# Side-chain swaps in a nanobody against a CdvA-like coiled-coil protein

The target was a CdvA-like coiled-coil domain-containing protein from the TACK group.

Target sequence: MSVLNKIKSFFTKLFGTKQSAVGTVVEEKKEMHPLEVKMRELLKEKEIIRAEIENLEKLYDSGSITAMEHDKLMREKINKILEINREIAEIKRQLATEGILV

Starting nanobody, numbered sequentially along the chain: QVKLEESGGGLVQAGGSLRLSCAASGRTFGSYRVGWFRQTPGKERELVAAISRSGRGTHYADSVKGRFTISRDNAKSTVYLQMNSLKPEDTAVYYCAAGKFILDEAYWGPGTQVTVSS

Backbone model:
């Protein structure tokens, strides 16, 4: 199993069932590692940006925005995803180090 | 189920040009976004250029904008990278990659070496 597949499996486990309401007696993953929480937030932000990119492409394909507007907005969104990916990669490296020590 | 293979790499003098091709086998190539990435030893892969499913939307890294052009021919299941005004800094292994979402590519080619000598 590649290192990437091990990391994917780890993060699938990390983003399992959401806790129900705050303050319930449900004892699922109430205590997450701070890096796991940050990873989850980053992944959510990335999915929002991906949806925005899909909508942006539809607007461009329909002629609703100009090529200049498309280029500017795509650049901004791609740069945000690249930054998120760098943060995720750093978190994965840190979690892998902790997994190796455990 | 998409297999990708790059071609067109090689040795070229600074200021020269190369055209890379990324040929795909498998169904529905037109349903994927495609990107060209490059990597030098010891560094992370970087996005060079990306193209939308239709071929209308394009994106370029600042370091190559104005010099490189990405295009696609969905009937031939092929994506191209025209690289002009090449610089030694462009020396890298170039990969094409495909996916449903930008920067989340599921399929990667084996790479082709581009070497730009001064």

All structures and effects on binding were computed, not measured, and may be mistaken.

## Tyr32Leu

Tyr32Leu was predicted to leave binding essentially unchanged. Neither side chain at this CDR1 position made a lasting contact with the target, which probably explains why the aromatic ring was dispensable. The starting nanobody remained the template, the best design so far and the basis for the next variant.

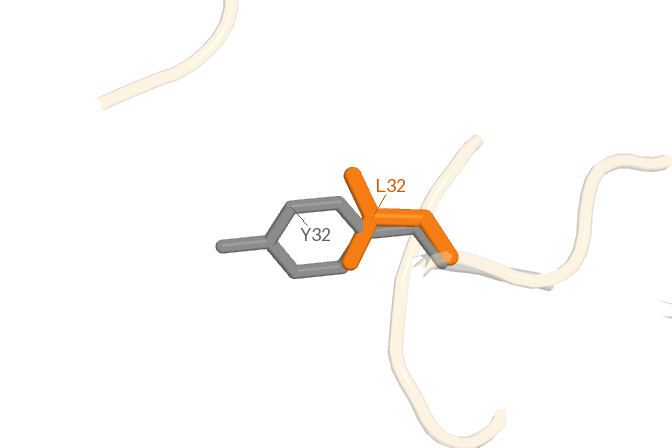
Tyr32Leu, with the old side chain in gray and the new one in orange; target residues, blue in close-ups, are too distant to appear here. In every panel, a dashed line is a polar contact in that particular model; the discussion ignores those that don't recur across predictions.

## Arg33Thr

The calculation strongly disfavored Arg33Thr. In the template, this CDR1 arginine formed salt bridges with target Glu54 and Glu57 and rested against the latter. The variant could not be placed reliably on the target, plausibly because a short, neutral threonine offers the acidic pair neither reach nor charge.

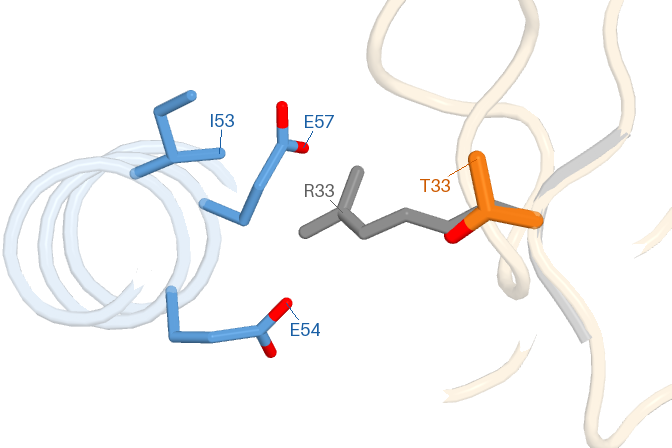
Arg33Thr laid onto the template's pose, beside target Ile53, Glu54 and Glu57.

## Thr58His/Ile102Tyr

Thr58His/Ile102Tyr was predicted to weaken binding. Thr58 in CDR2 had only grazed target His70, whereas Ile102 in CDR3 had lain against target Ile53 and Ile78. A bulkier, more polar tyrosine may suit that aliphatic patch poorly, but the variant's binding mode was uncertain and the effects of the two swaps could not be separated.

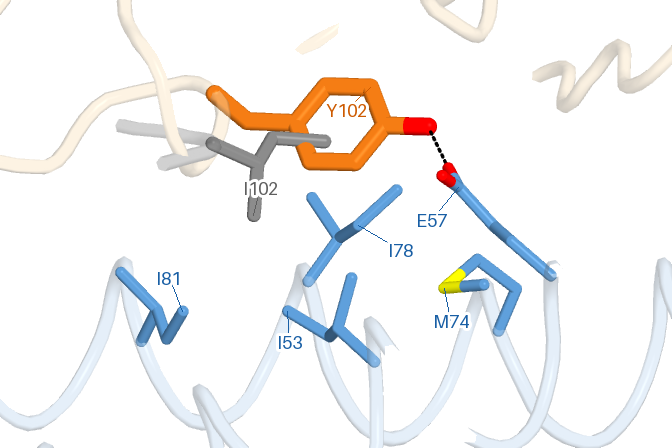
Ile102Tyr with target Ile53, Glu57, Met74, Ile78 and Ile81.

## Ser54His

A large loss in predicted binding followed Ser54His. The CDR2 serine had been hydrogen-bonded to target Asp61, and no dependable complex emerged with histidine. An imidazole can also donate a hydrogen bond, but probably could not reproduce the geometry of the compact hydroxyl.

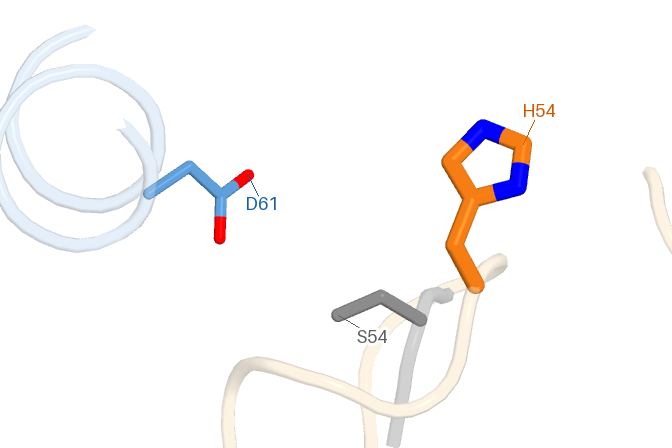
Ser54His next to target Asp61.

## Ile102Leu

Ile102Leu was strongly disfavored. The isoleucine had fitted against target Ile53 and Ile78, while the leucine variant had no well-defined position on the target. Because these isomers differ only in where they branch, the result suggested that shape mattered here as well as hydrophobicity.

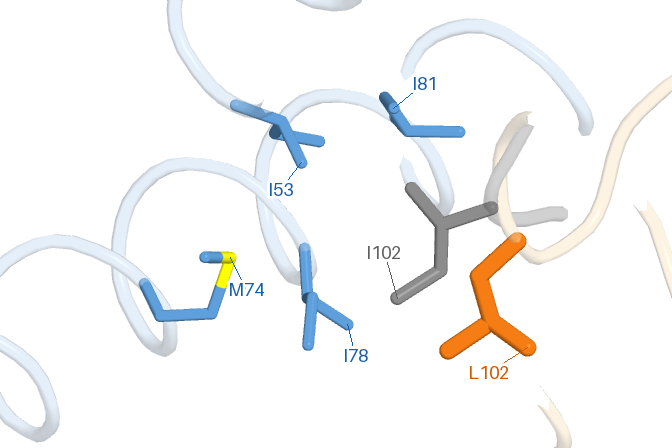
Ile102Leu among target Ile53, Met74, Ile78 and Ile81.

## Leu103Asp

Leu103Asp was predicted to weaken binding greatly. The CDR3 leucine had covered target Ile81 and Leu82, and its replacement left the complex poorly defined. Aspartate would remove this nonpolar contact and bring a carboxylate, which is costly to strip of water, to a hydrophobic surface.

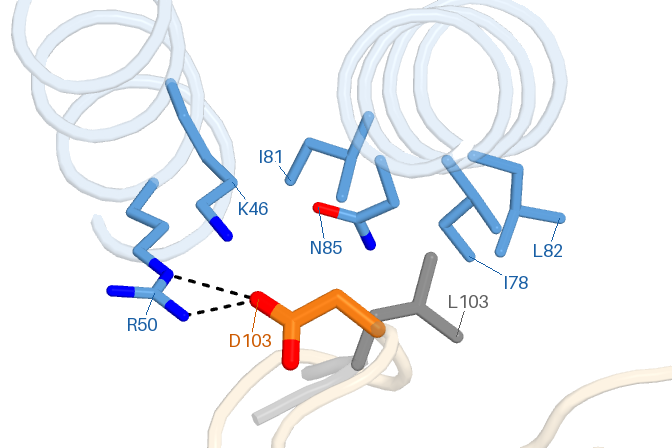
Leu103Asp with target Lys46, Arg50, Ile78, Ile81, Leu82 and Asn85.

## His59Leu

The calculation disfavored His59Leu in CDR2. Leucine kept the histidine's contacts with target Arg75 and Ile78 and also reached target Asp71. Elsewhere, binder Arg53 gained a salt bridge to target Glu57, and binder Phe101 and Leu103 met target Glu54 and Ile78, respectively. However, binder Ile102 lost its hold on target Ile53 and Ile78, and that loss of hydrophobic packing may have outweighed the gains.

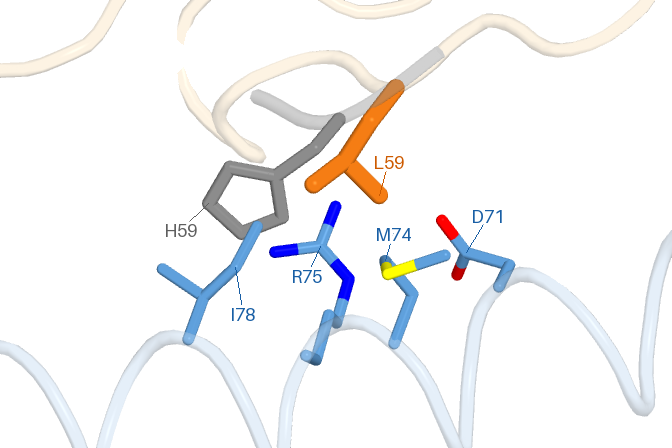
His59Leu beside target Asp71, Met74, Arg75 and Ile78.

## Arg56Tyr/Gly57Phe

Predicted binding was far weaker with Arg56Tyr/Gly57Phe. In CDR2, Arg56 had lain against target Asp61, forming a salt bridge with it and a hydrogen bond to the backbone of target Tyr60. Binder Gly57 had lightly brushed target Glu57, Tyr60 and His70. The variant gave no trustworthy arrangement, and the lost charge, the added bulk or both could have been responsible.

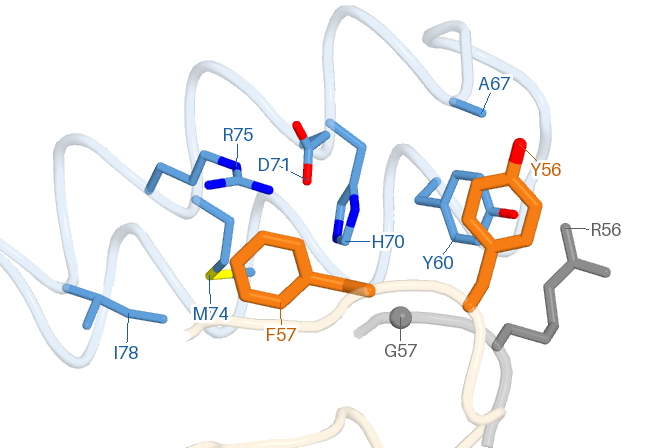
Arg56Tyr/Gly57Phe with nearby target residues, including Tyr60, His70, Asp71 and Met74.

## Leu103Glu

Leu103Glu was heavily disfavored by the calculation. The leucine that had contacted target Ile81 and Leu82 was gone, and the nanobody's placement became uncertain. Glutamate's extra methylene did not avoid the outcome seen with aspartate, pointing to a mismatch between an acid and this nonpolar patch.

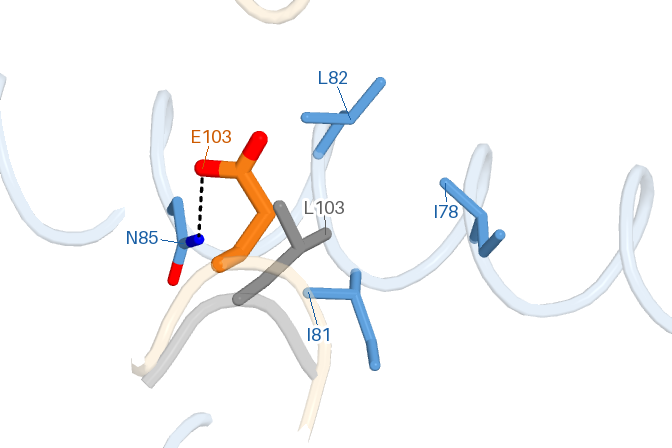
Leu103Glu near target Ile78, Ile81, Leu82 and Asn85.

## Ser52Glu/Asp104Asn

Ser52Glu/Asp104Asn was predicted to weaken binding sharply. Ser52 in CDR2 had been just within reach of target Glu57, so a glutamate there risked repulsion. Asp104 in CDR3 had leaned on target Arg50 and formed a salt bridge that neutral asparagine cannot make. With no reliable model of the complex, and neither swap made alone, both explanations remained possible.

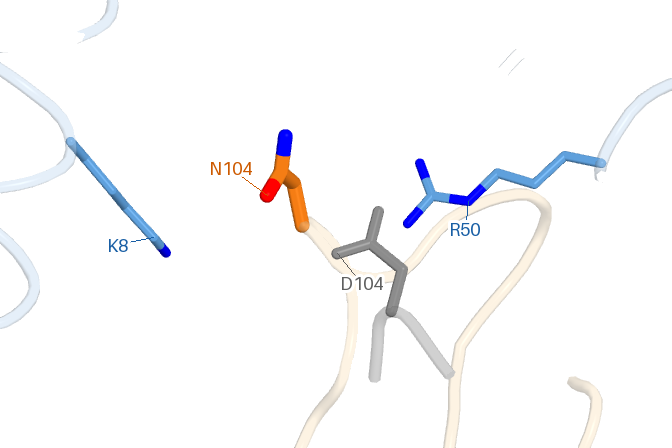
Asp104Asn laid onto the template's pose, with target Lys8 and Arg50.

## Gly57Glu

The calculation strongly disfavored Gly57Glu. The binder's glycine had made glancing contact with target Glu57, Tyr60 and His70, and the variant could not be positioned with confidence. A long acidic side chain may have been crowded there or repelled by the target's own Glu57.

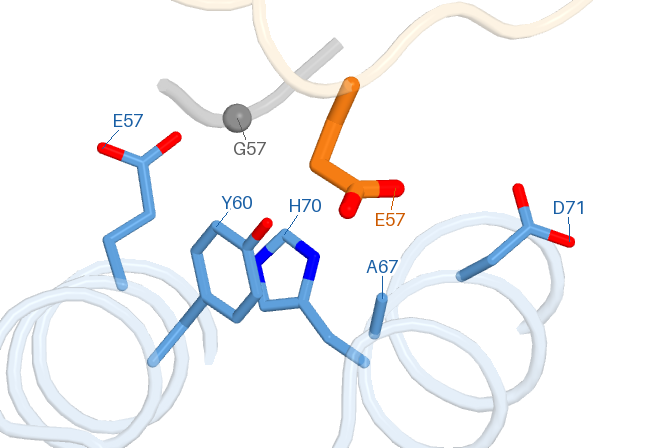
Binder Gly57Glu with target Glu57, Tyr60, Ala67, His70 and Asp71.

## Thr58Ile

Thr58Ile greatly weakened predicted binding. The threonine had only skimmed target His70, yet the isoleucine variant had no settled binding mode. The contacts did not explain a loss of this size.

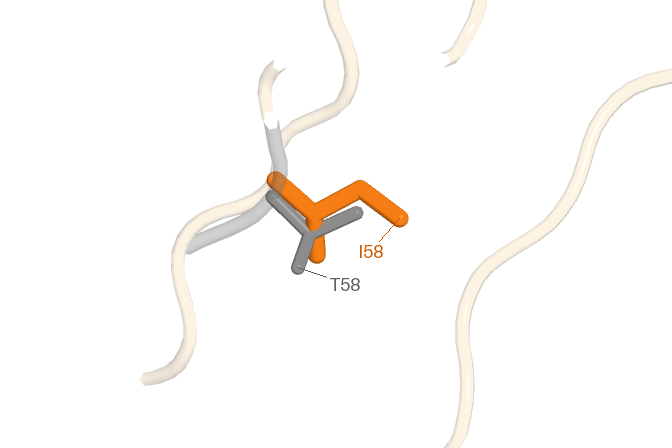
Thr58Ile, with no target residue near enough to be drawn.

## Arg33Asn

Arg33Asn was predicted to bind far more weakly than the template, which was still the starting nanobody. The swap removed the charge that had paired with target Glu54 and Glu57, and no convincing complex resulted. As with threonine, a short polar group appeared unable to stand in for arginine.

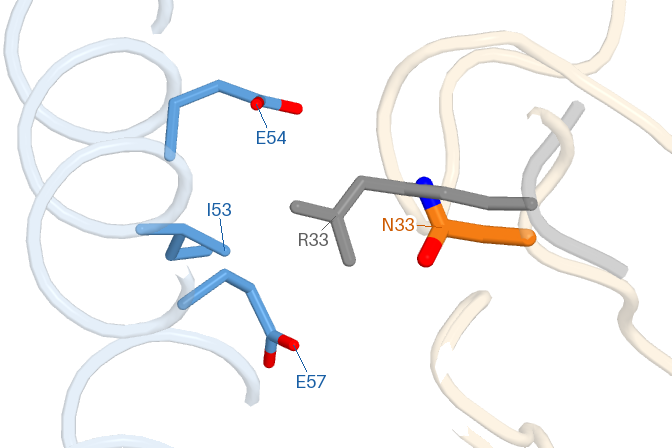
Arg33Asn beside target Ile53, Glu54 and Glu57.

## Gly57Ser

Gly57Ser was predicted to strengthen binding greatly, and the variant became the template. Where glycine had made only marginal contacts, serine settled against target Glu57 and formed a hydrogen bond with target His70. Taken with the glutamate and phenylalanine-containing variants, this suggested a space suited to a small, neutral, polar side chain.

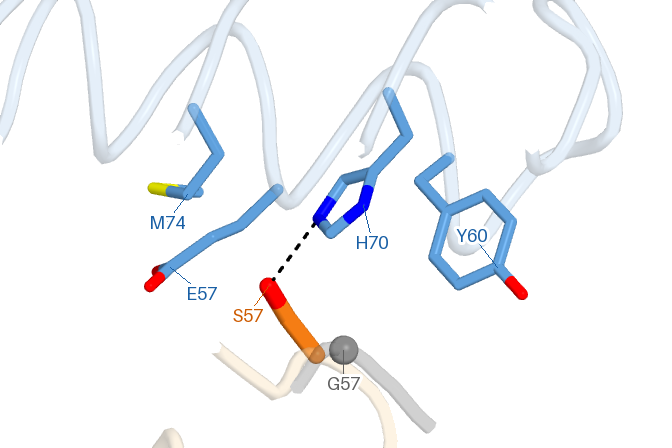
Gly57Ser among target Glu57, Tyr60, His70 and Met74.

## Ile102Trp

Ile102Trp was strongly disfavored relative to the new template. There, Ile102 had contacted target Arg50 and Ile53, with its backbone hydrogen-bonded to that arginine. The tryptophan variant lacked a clear orientation on the target. Like the earlier replacements, the indole may have been a poor match for a site, or a loop conformation, suited to β-branched isoleucine.

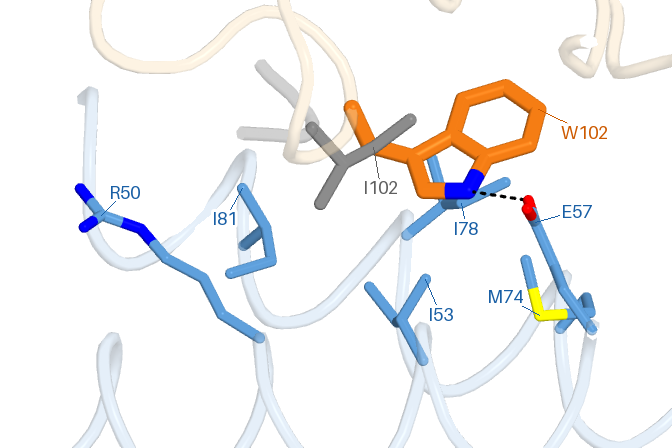
Ile102Trp with target Arg50, Ile53, Glu57, Met74, Ile78 and Ile81.

## Arg33Tyr/Glu105Ala

Arg33Tyr/Glu105Ala produced a large drop in predicted binding. A hydrogen bond from tyrosine to target Glu54 replaced the arginine's salt bridges to target Glu54 and Glu57, while CDR3 position 105 had no persistent contact before or after. Binder Ser57 also lost its packing against target Glu57, although binder Asp104 gained a salt bridge to target Lys46. Loss of the positive charge would fit all the Arg33 variants, but a contribution from Glu105Ala was not excluded.

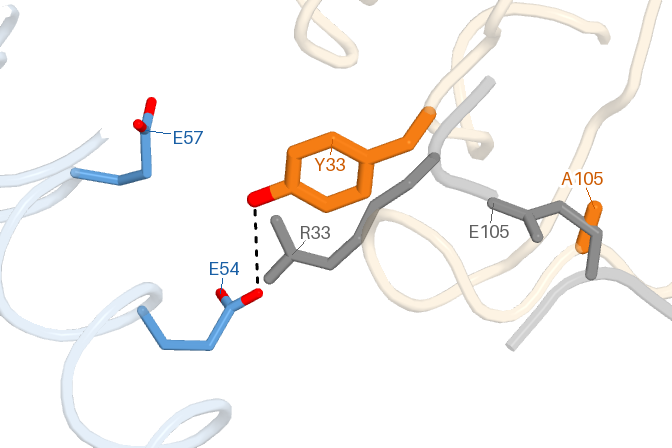
Arg33Tyr/Glu105Ala with target Glu54 and Glu57.

## Ala106Pro

The calculation favored Ala106Pro, which joined Gly57Ser in the template. Neither residue at this CDR3 position engaged the target steadily, but contacts shifted elsewhere. Binder Ser52 came to rest on target Glu57, the backbone of binder Leu103 hydrogen-bonded to target Asn85, and binder Asp104 formed a salt bridge with target Lys46.

In exchange, binder Arg33 lost its salt bridge to target Glu54, and binder Ile102 and Asp104 lost their packing against target Ile53 and Arg50, respectively. Proline restricts the backbone, so it may have helped indirectly by holding the loop in a suitable conformation.

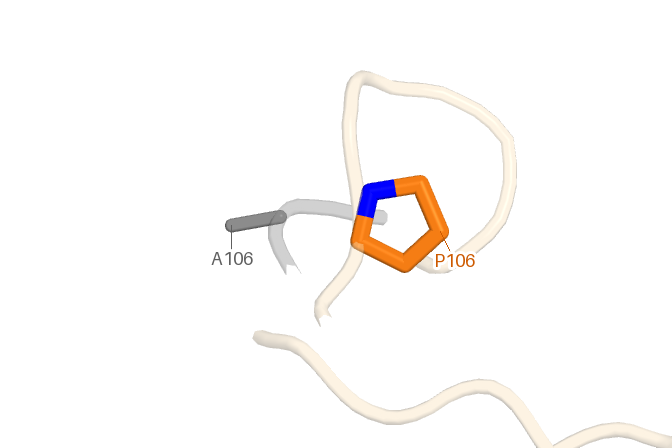
Ala106Pro, with no target residue close enough to be shown.

## Val34Leu/Phe101Trp

Val34Leu/Phe101Trp was predicted to strengthen binding, and both swaps were kept. In CDR3, phenylalanine had lain against target Arg50, and the larger tryptophan retained that contact while extending to target Ile53. Position 34 in CDR1 made no stable target contact in either form. An indole is well suited to both an arginine and an aliphatic neighbor, making it a plausible source of the gain, but neither swap was examined alone.

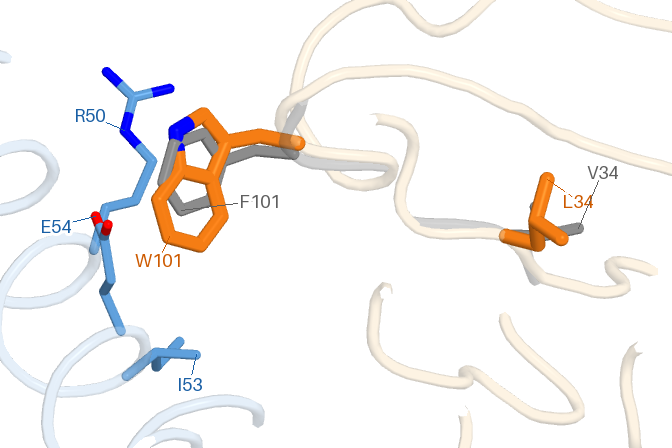
Val34Leu/Phe101Trp with target Arg50, Ile53 and Glu54.

## Final design and the target's preferences

The best design overall carried Val34Leu/Gly57Ser/Phe101Trp/Ala106Pro. It was predicted to bind far more strongly than the starting nanobody, and its interface was modelled with confidence.

Final sequence: QVKLEESGGGLVQAGGSLRLSCAASGRTFGSYRLGWFRQTPGKERELVAAISRSGRSTHYADSVKGRFTISRDNAKSTVYLQMNSLKPEDTAVYYCAAGKWILDEPYWGPGTQVTVSS

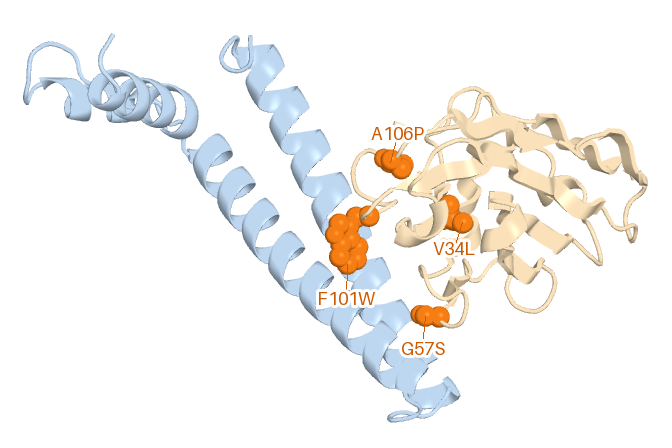
The final complex, with the target in pale blue, the binder in pale orange and the side chains that differ from the start as orange spheres.

The predictions favored a binder that matched the charges along the target's helices. Binder Arg33, Arg53 and Arg56 faced the acidic stretch of target Glu54, Glu57 and Asp61, while binder Asp104 paired with target Lys46 and Arg50, and binder Asp62 with target Arg75. Small hydroxyl side chains were preferred at binder positions 54 and 57, where they hydrogen-bonded to target Asp61 and His70, respectively. Serine at 57 gave the largest predicted gain.

Nonpolar contact came from binder Leu103 on target Ile78, Ile81 and Leu82, binder His59 on target Arg75 and Ile78, and binder Trp101, introduced together with Leu34, on target Arg50 and Ile53. The calculation also favored proline at binder position 106 and isoleucine at 102, possibly for loop shape, since neither was among the final interface contacts.

The predictions argued against removing the binder's charge at 33, placing acids at 57 or 103, and putting bulky side chains at 54 or 102. Even the modest swaps Ile102Leu, Thr58Ile and His59Leu were disfavored, so neither similar size nor additional contacts ensured stronger predicted binding.